# Nanobody substitutions against a bacterial DUF6935 domain-containing protein

Target, a DUF6935 domain-containing protein: MPCNLAELQALPEAVLDSPFKTAALTVAVLCAYEKDPDACMEMLNFLKGPAEVSTYEKGFIKERLSGKFYKTFSFFEGATPENGYKPNTPYVIRVSENPYSFDEENWATLYVTSGGADHPRPIKLRKKPSAGQWFLNDIQCLADIRVPIAEDPWA

Starting nanobody, numbered sequentially: DVQLVESGGGLVQPGGSLRLSCAYSGSGISLIKADWYRQAPGKERELVAGIRVDADTGADSTNYADSVKGRFTISRDSAKNTVYLQMNSLKPEDTAVYYCNAEFKYPGYSVVYWGQGTQVTVSS

Here is the predicted structure of the unmutated complex.
């Protein structure tokens, strides 16, 4: 998983020519938040292409991830509340479309599987047609992910 | 990117047979699993049959909805990049649009795609 922008840009997926690649990279990049929030934001700015992470979005990500870093690992195959969100190795992110993912031209809503959620979590992408690239638009995937069993006061 | 194309649907009399195909293409493709779903008018999309490829052995395992067990068979031909649904002893209640749904492995992630669907009509 990339720790900084240089590592991200060296990945084959960083060409961003598929919304599935951009969605998978979003999950991988969010994993950097705990140790280096500034590097995480720089990498997210790359995935947003023409846009940037706004002050509002930075606050949203901080609110969702501070003290809740298990959420990022929940998107890797094998991670569950019961095992403390320890993924299988090698790490695999499962990205899905549904029948409605591409209903609007140049837009996609894709879904990433979380072992802590009853339903796959959405990520919204936007195509820049002149470049053939898909950029991150919305990160909705961090909602509704159950706490690890060890941290659950009702367990 | 992978594209799933279903074919083989049509009109058939009760008791007849059809073989559906789901062809896929793309470089470096490793099929993990494939499912056939169907959706009748006014009903929700339901799982009909699934096939999973064991990553270690390459062996297939299959599963079926109770309503089709013994009549339908899911299989694949990796040389042709195709998943099949053999449908025998067809009944009017099998009338639906049939969809292929398949998952493919890439380095570090997997992707699930849907086909466009093929119509199956069982009518006298």
């Amino acid at each position: 998983m990339p720790c900084n922008l240089a590592e991200l840009q060296a990945l084959p997926e960083a060409v961003l020519d598929s919304p599935f690649k951009t969605a998978a990279l979003t999950v991988a990049v969010l994993c950097a938040y705990e140790k280096d929030p500034d590097a995480c934001m720089e990498m997210l700015n790359f995935l947003k292409g023409p846009a940037e992470v706004s002050t509002y979005e930075k606050g949203f990500i901080k609110e969702r991830l501070s003290g809740k870093f298990y959420k990022t690992f929940s998107f890797f195959e094998g991670a569950t509340p019961e095992n403390g969100y320890k993924p299988n190795t090698p790490y695999v992110i499962r990205v899905s479309e549904n029948p409605y993912s591409f209903d609007e031209e140049n837009w996609a809503t894709l879904y990433v599987t979380s072992g802590g959620a009853d339903h796959p979590r959405p990520i919204k992408l936007r195509k820049k047609p002149s470049a053939g690239q898909w950029f991150l638009n919305d990160i909705q995937c961090l909602a509704d992910i159950r706490v690890p069993i060890a941290e659950d006061p009702w367990a | 990117d992978v594209q799933l194309v279903e074919s083989g649907g049509g009109l058939v009399q009760p008791g007849g047979s059809l073989r559906l195909s789901c062809a896929y293409s793309g470089s470096g493709i490793s099929l993990i699993k494939a499912d056939w779903y169907r959706q009748a008018p006014g009903k929700e999309r339901e799982l009909v049959a699934g096939i999973r490829v064991d990553a270690d052995t390459g062996a297939d395992s299959t599963n079926y909805a109770d309503s089709v067990k013994g009549r339908f068979t899911i299989s694949r031909d990796s040389a042709k990049n195709t998943v099949y649904l053999q449908m025998n002893s067809l009944k009017p209640e099998d009338t639906a649009v049939y969809y292929c749904n398949a998952e493919f492995k890439y380095p570090g992630y997997s992707v699930v795609y849907w086909g466009q669907g093929t119509q199956v009509t069982v009518s006298s």

All structures and binding effects here are computed, not measured.

## Round 1: p.Tyr109Leu/p.Ser110Val/p.Val111Pro/p.Val112Pro

All four positions are in the binder's CDR3. Tyr109 packs against target Glu13, Ala24 and Ile93, and Val111 against Phe20. Ser110 makes backbone hydrogen bonds to target Ile93 and Val95, and Val112 to Val95 and Glu97, pairing CDR3 with a target strand.

Note on this set: predicted binding goes down sharply, so the starting design remains the parent. No reliable pose emerges. Proline lacks a backbone NH and could plausibly break the strand pairing.

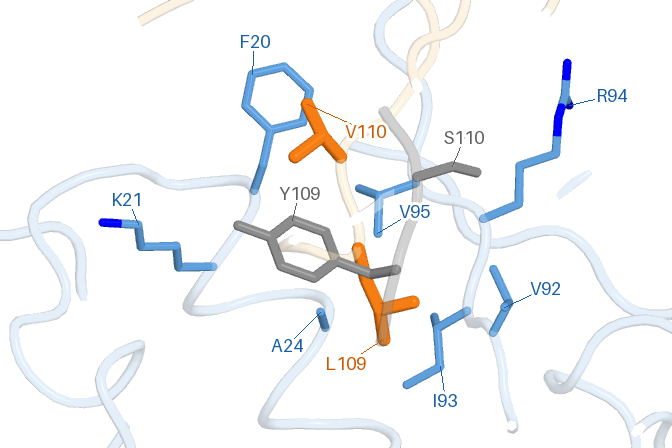
p.Tyr109Leu/p.Ser110Val overlaid on the parent's pose near target Ala24 and Ile93, with old side chains gray, new ones orange and target residues blue. Each close-up shows one of several predicted models, with close polar atoms joined by dashes; the text counts only contacts that most of the models share.

## Round 2: p.Lys33Ser/p.Pro107Ser/p.Val111Ala/p.Val112Lys

Binder Lys33, in CDR1, sits near the like-charged target Arg94, and Pro107 in CDR3 grazes Glu13. Val111 covers target Phe20, while Val112 leans on Arg94 and Ser96.

The predicted effect is that binding gets much weaker, and the parent stays. The placement is too uncertain to show which substitution is responsible.

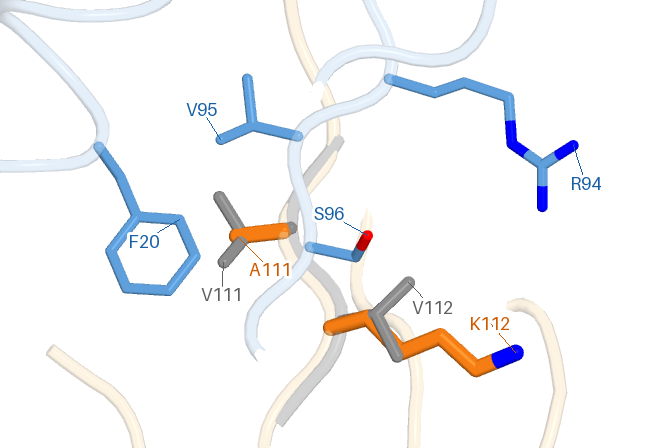
p.Val112Lys/p.Val111Ala beside target Phe20, Arg94, Val95 and Ser96.

## Round 3: p.Lys33Glu/p.Glu103Thr/p.Ser110Leu/p.Val112Lys

Binder Glu103, in CDR3, forms a salt bridge with target Arg94, close to binder Lys33. Ser110 and Val112 supply backbone pairing.

Engineered into the parent, these substitutions loosen predicted binding and are dropped. Threonine cannot keep the salt bridge, and without a trustworthy pose there is no telling whether Glu33 replaces it.

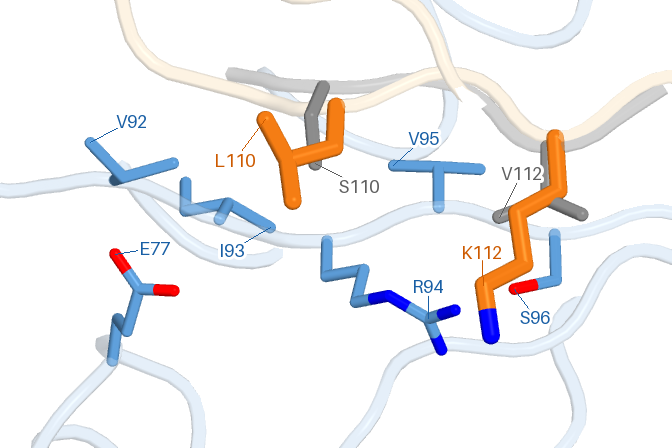
p.Val112Lys/p.Ser110Leu overlaid on the parent's pose along target Val92 to Ser96.

## Round 4: p.Glu103Gln/p.Tyr109Glu/p.Val111Phe/p.Val112Leu

This alters the binder's bridge to target Arg94, its aromatic contact with Ala24 and Ile93, and the valines lying against Phe20 and Ser96.

Taken together, the substitutions appear to disfavor binding strongly in the prediction and are discarded. The complex is unresolved, but removing a bridging charge while putting a carboxylate near nonpolar residues and target Glu13 could be costly.

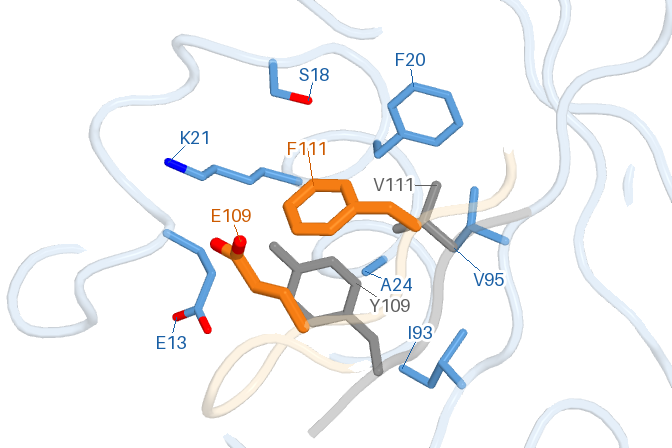
p.Tyr109Glu/p.Val111Phe overlaid on the parent's pose near target Glu13, Phe20 and Ile93.

## Round 5: p.Glu103Met/p.Gly108Asn/p.Ser110Asp/p.Val111Thr

Binder Gly108, like Ser110, hydrogen-bonds to the backbone of target Ile93. Glu103 pairs with target Arg94, and Val111 touches Phe20.

Note on this combination: computed binding falls a long way, leaving the parent in place. There is no dependable pose. The lost salt bridge may contribute, as may aspartate's poor fit to strand conformations.

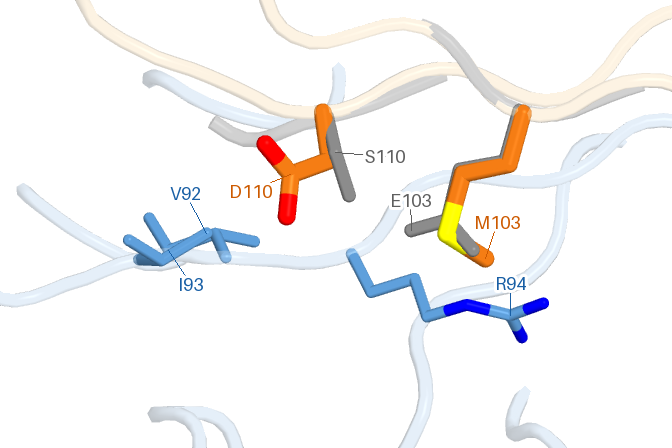
p.Ser110Asp/p.Glu103Met overlaid on the parent's pose beside target Val92, Ile93 and Arg94.

## Round 6: p.Ser110Leu/p.Val112Lys

These two binder positions run along target Ile93 to Glu97, and both substitutions featured in round 3.

The likely effect is that predicted binding gets weaker, so neither is kept. The pose is again uncertain. This pair is enough to lower the prediction with Lys33 and Glu103 intact, though the two members' effects cannot be separated.

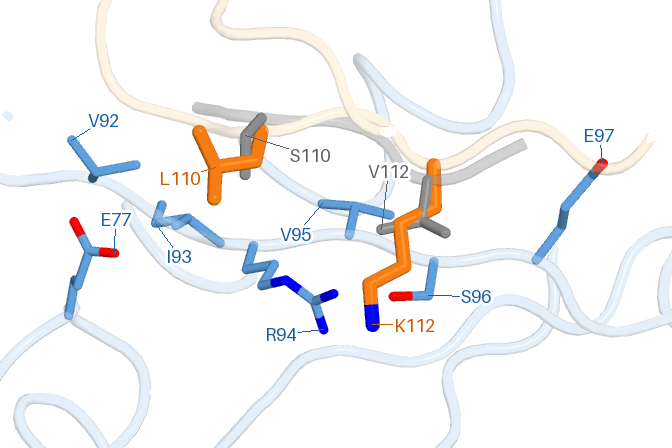
p.Val112Lys/p.Ser110Leu overlaid on the parent's pose along target Val92 to Glu97.

## Round 7: p.Glu103Phe/p.Gly108Lys/p.Ser110Asp/p.Tyr113Phe

Binder Tyr113, at the end of CDR3, rests on target Phe20. Glu103 bridges to target Arg94, and Gly108 and Ser110 pair with the strand.

Built into the parent, the set greatly loosens modelled binding and is rejected. No convincing complex forms. As in round 5, the lost bridge and Asp110 are both suspects.

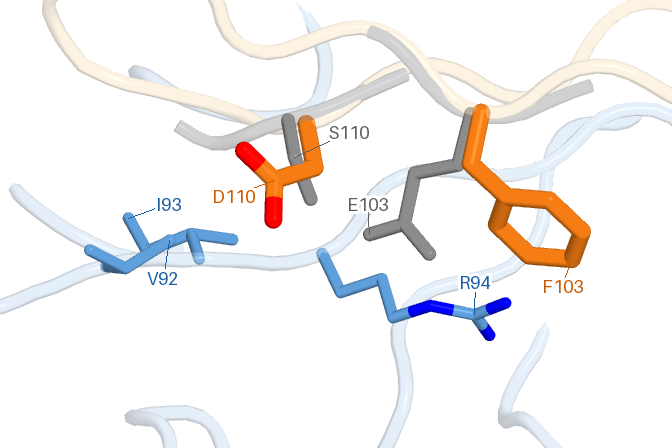
p.Glu103Phe/p.Ser110Asp overlaid on the parent's pose near target Val92, Ile93 and Arg94.

## Round 8: p.Lys33Tyr/p.Pro107Lys/p.Gly108Trp/p.Ser110Tyr

Binder Lys33 neighbors target Arg94, Pro107 brushes Glu13, and the small Gly108 and Ser110 bond to the backbone of Ile93.

As a group, these substitutions are predicted to disfavor binding heavily, and the parent stands. The pose is unreliable, so crowding by large rings along the strand is only a guess.

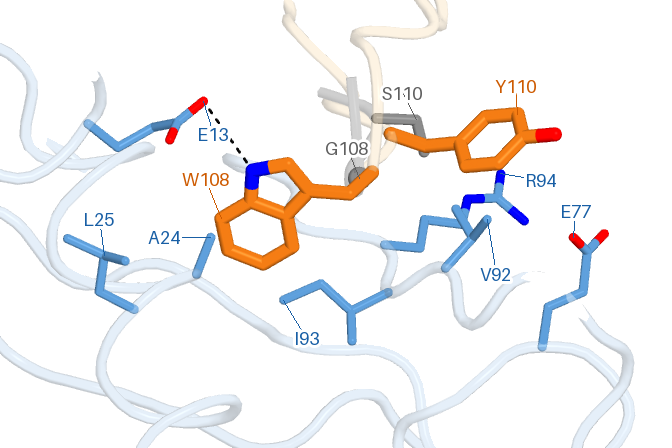
p.Gly108Trp/p.Ser110Tyr near target Ala24, Leu25, Val92 and Ile93.

## Round 9: p.Gly108Glu/p.Tyr109Phe/p.Ser110Phe/p.Val111Tyr

This consecutive CDR3 stretch pairs with target Ile93 and Val95 and packs against Glu13, Phe20 and Ala24.

Note on these four: expected binding drops steeply, and none carries forward. New contacts cannot be assigned. Glu108 might repel target Glu13, or the rings at binder positions 110 and 111 might not fit.

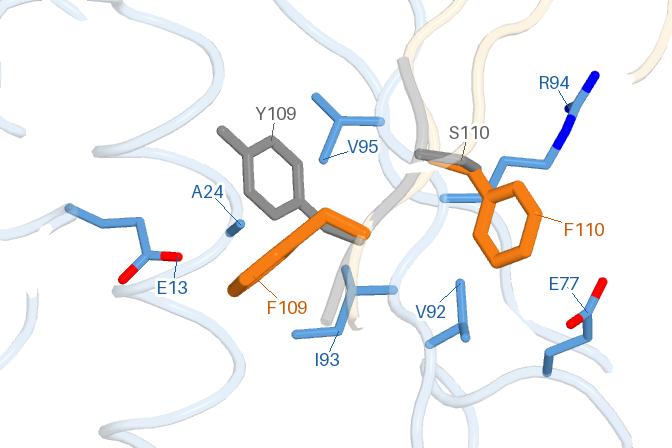
p.Tyr109Phe/p.Ser110Phe overlaid on the parent's pose near target Ala24, Val92 and Ile93.

## Round 10: p.Tyr109Gly/p.Tyr113Phe

Binder Tyr109 contacts target Glu13, Ala24 and Ile93, while Tyr113 contacts Phe20.

The computed effect is that binding gets far weaker, so both tyrosines stay. No firm pose is found. Losing the whole side chain at 109 seems a likelier cause than losing a hydroxyl at 113, but neither is tested alone.

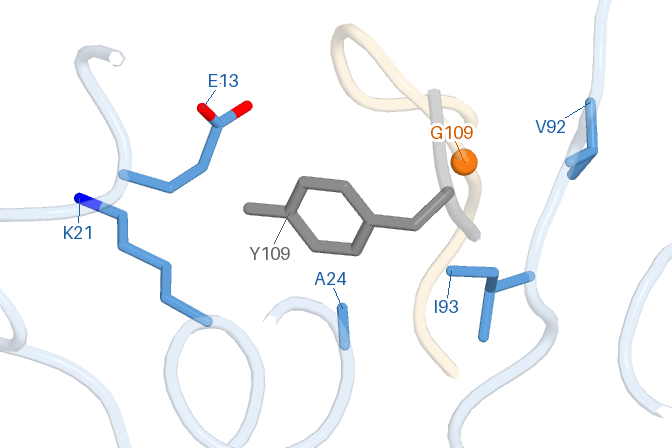
p.Tyr109Gly overlaid on the parent's pose near target Glu13, Ala24 and Ile93.

## Round 11: p.Ser110Tyr/p.Val111Trp

Binder Ser110 pairs with target Ile93 and Val95, and Val111 lies against Phe20.

Introduced into the parent, the pair markedly loosens predicted binding and is set aside. The placement is doubtful, but such bulky side chains may hold the two backbones apart.

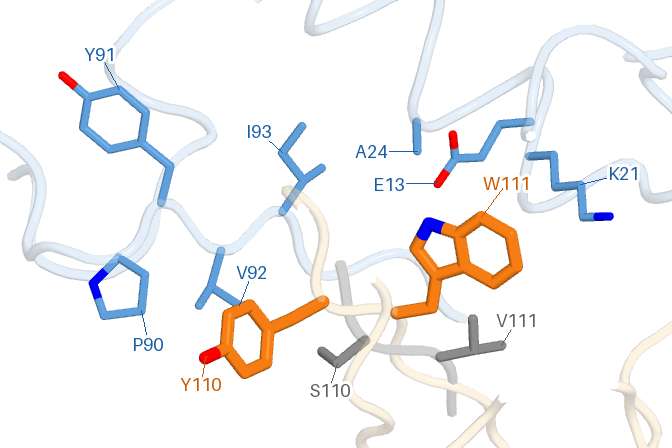
p.Ser110Tyr/p.Val111Trp near target Ala24, Tyr91, Val92 and Ile93.

## Round 12: p.Ile32Arg/p.Lys105Leu

Neither binder Ile32, in CDR1, nor Lys105, in CDR3, has a steady contact with the target.

Taken as a pair, these substitutions appear to favor binding strongly in the prediction, and the variant becomes the parent. Arg32 forms a salt bridge with target Glu77, and Leu105 packs on Val92. Binder Asp1 also gains contact with target Phe20. The benefit probably comes from matching an acidic and a nonpolar site while leaving the paired strand untouched, though each substitution's share is unknown.

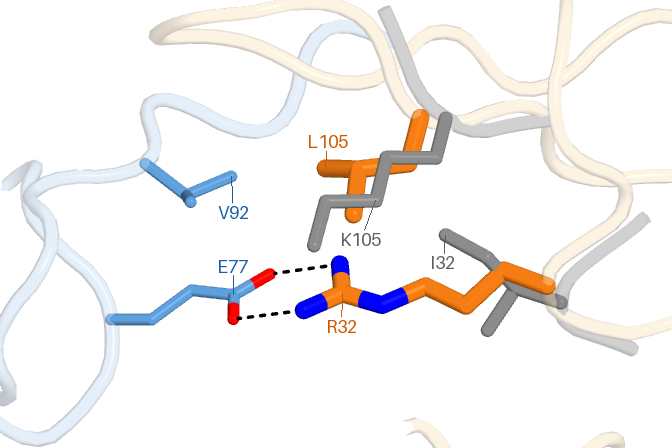
p.Ile32Arg/p.Lys105Leu with target Glu77 and Val92.

## Round 13: p.Gly108Val/p.Val111Phe/p.Val112Leu/p.Tyr113His

Binder Gly108 and Val112 pair with the target strand, while Val111 and Tyr113 share target Phe20.

Note on this set: modelled binding goes down substantially, so the round 12 parent stays. There is no credible pose to explain the loss, although Phe111 and Leu112 also occur together in round 4.

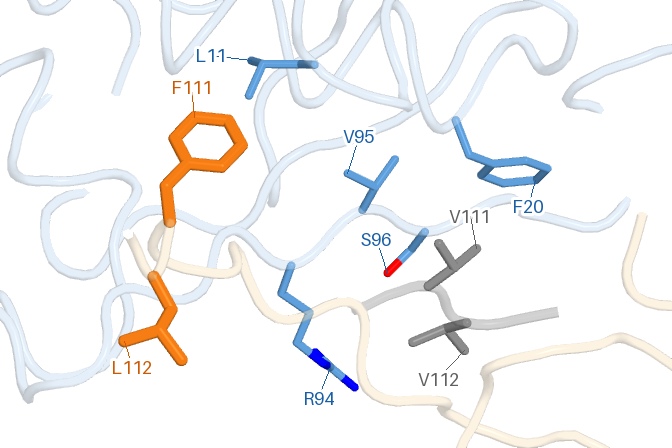
p.Val112Leu/p.Val111Phe overlaid on the parent's pose near target Phe20, Arg94 and Ser96.

## Round 14: p.Pro107Arg/p.Gly108Phe/p.Val111Gly/p.Val112Lys

Binder Pro107 only skims target Glu13, and Gly108 offers a backbone bond to Ile93. Val111 packs on target Phe20, and Val112 on Arg94 and Ser96.

The expected effect is that binding gets stronger, and this becomes the parent. Arg107 forms a salt bridge with target Glu13 and packs on Pro12. Phe108 keeps the backbone bond while contacting target Met1, Glu13, Ala24, Leu25 and Ile93. Gly111 hardly reaches Phe20, but binder Tyr109 now packs there. Lys112 retains the backbone pairing and Ser96 contact, so lysine is tolerated in this setting.

Binder framework residues Arg45 and Trp114 pick up target Pro99, while Trp114 loses its hydrogen bond to Glu97 and Asp1 leaves Phe20. The new salt bridge and aromatic packing plausibly outweigh these losses.

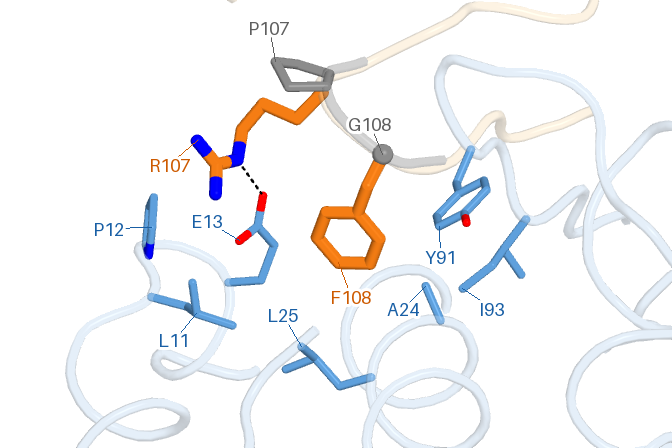
p.Gly108Phe/p.Pro107Arg near target Pro12, Glu13, Ala24, Leu25 and Ile93.

## Round 15: p.Ile29Phe/p.Ser30Arg/p.Lys33Ser/p.Ser110Thr

Binder Ile29 and Ser30, in CDR1, make no lasting target contact. Lys33 sits near target Arg94, and Ser110 pairs with Ile93 and Val95.

Engineered into the parent, these substitutions tighten predicted binding and are kept. Thr110 preserves the pairing, and none of the three new CDR1 residues touches the target steadily. Binder Tyr109 gains target Lys21, Tyr113 gains Glu97, and Trp114 recovers its bond to Glu97. The Arg45 contact with target Pro99 and the Phe108 contact with Met1 disappear, and Arg107 stops packing on Glu13 but keeps the salt bridge.

Relief of repulsion from target Arg94 and threonine's preference for strands may both help. The contacts do not explain any role for Phe29 or Arg30.

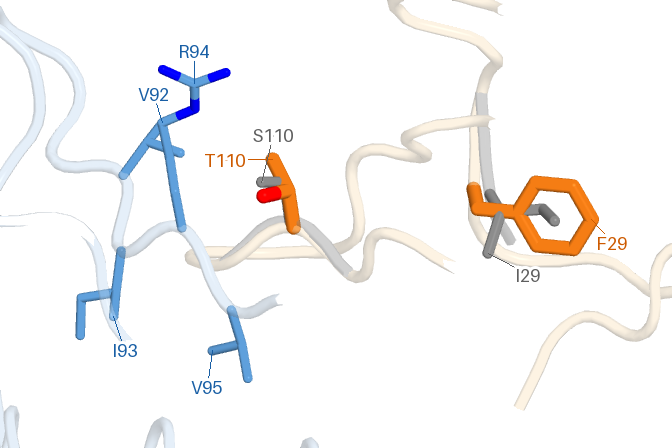
p.Ser110Thr/p.Ile29Phe, with target Val92, Ile93, Arg94 and Val95.

## The resulting design

The best design combines rounds 12, 14 and 15. It has a confidently modelled interface and is predicted to bind far better than the start.

Final sequence: DVQLVESGGGLVQPGGSLRLSCAYSGSGFRLRSADWYRQAPGKERELVAGIRVDADTGADSTNYADSVKGRFTISRDSAKNTVYLQMNSLKPEDTAVYYCNAEFLYRFYTGKYWGQGTQVTVSS

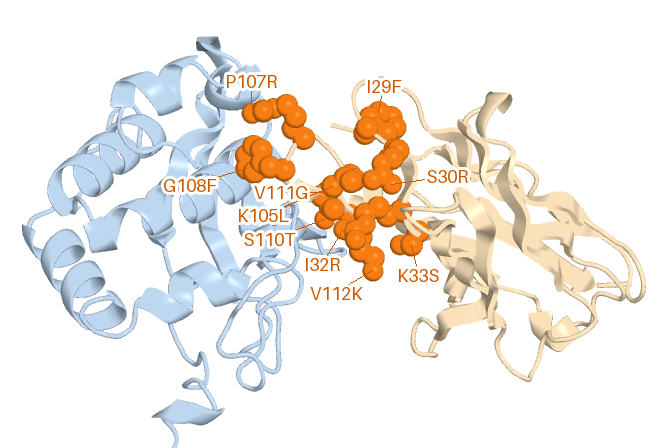
The final complex, with the target pale blue, the binder pale orange and side chains that differ from the start as orange spheres.

## What this target wants from a binder

The predictions favor a CDR3 that pairs with target Ile93, Val95 and Glu97 through the backbone of binder positions 108, 110 and 112, extended by Trp114. Serine or threonine suits position 110, and valine or, in the later designs, lysine suits 112.

Around that strand, they favor aromatic and nonpolar packing: binder Phe108 on target Ala24, Leu25 and Ile93, Tyr109 and Tyr113 on Phe20, and Leu105 on Val92. They also favor complementary charges, with binder Arg32 at target Glu77, Glu103 at Arg94 and Arg107 at Glu13.

The predictions argue against prolines in the paired segment, bulky or acidic residues at 110, aromatics at 111, and replacing Glu103, Tyr109 or Tyr113. Every substitution is tested in combination, so these are trends across variants rather than verdicts on single residues.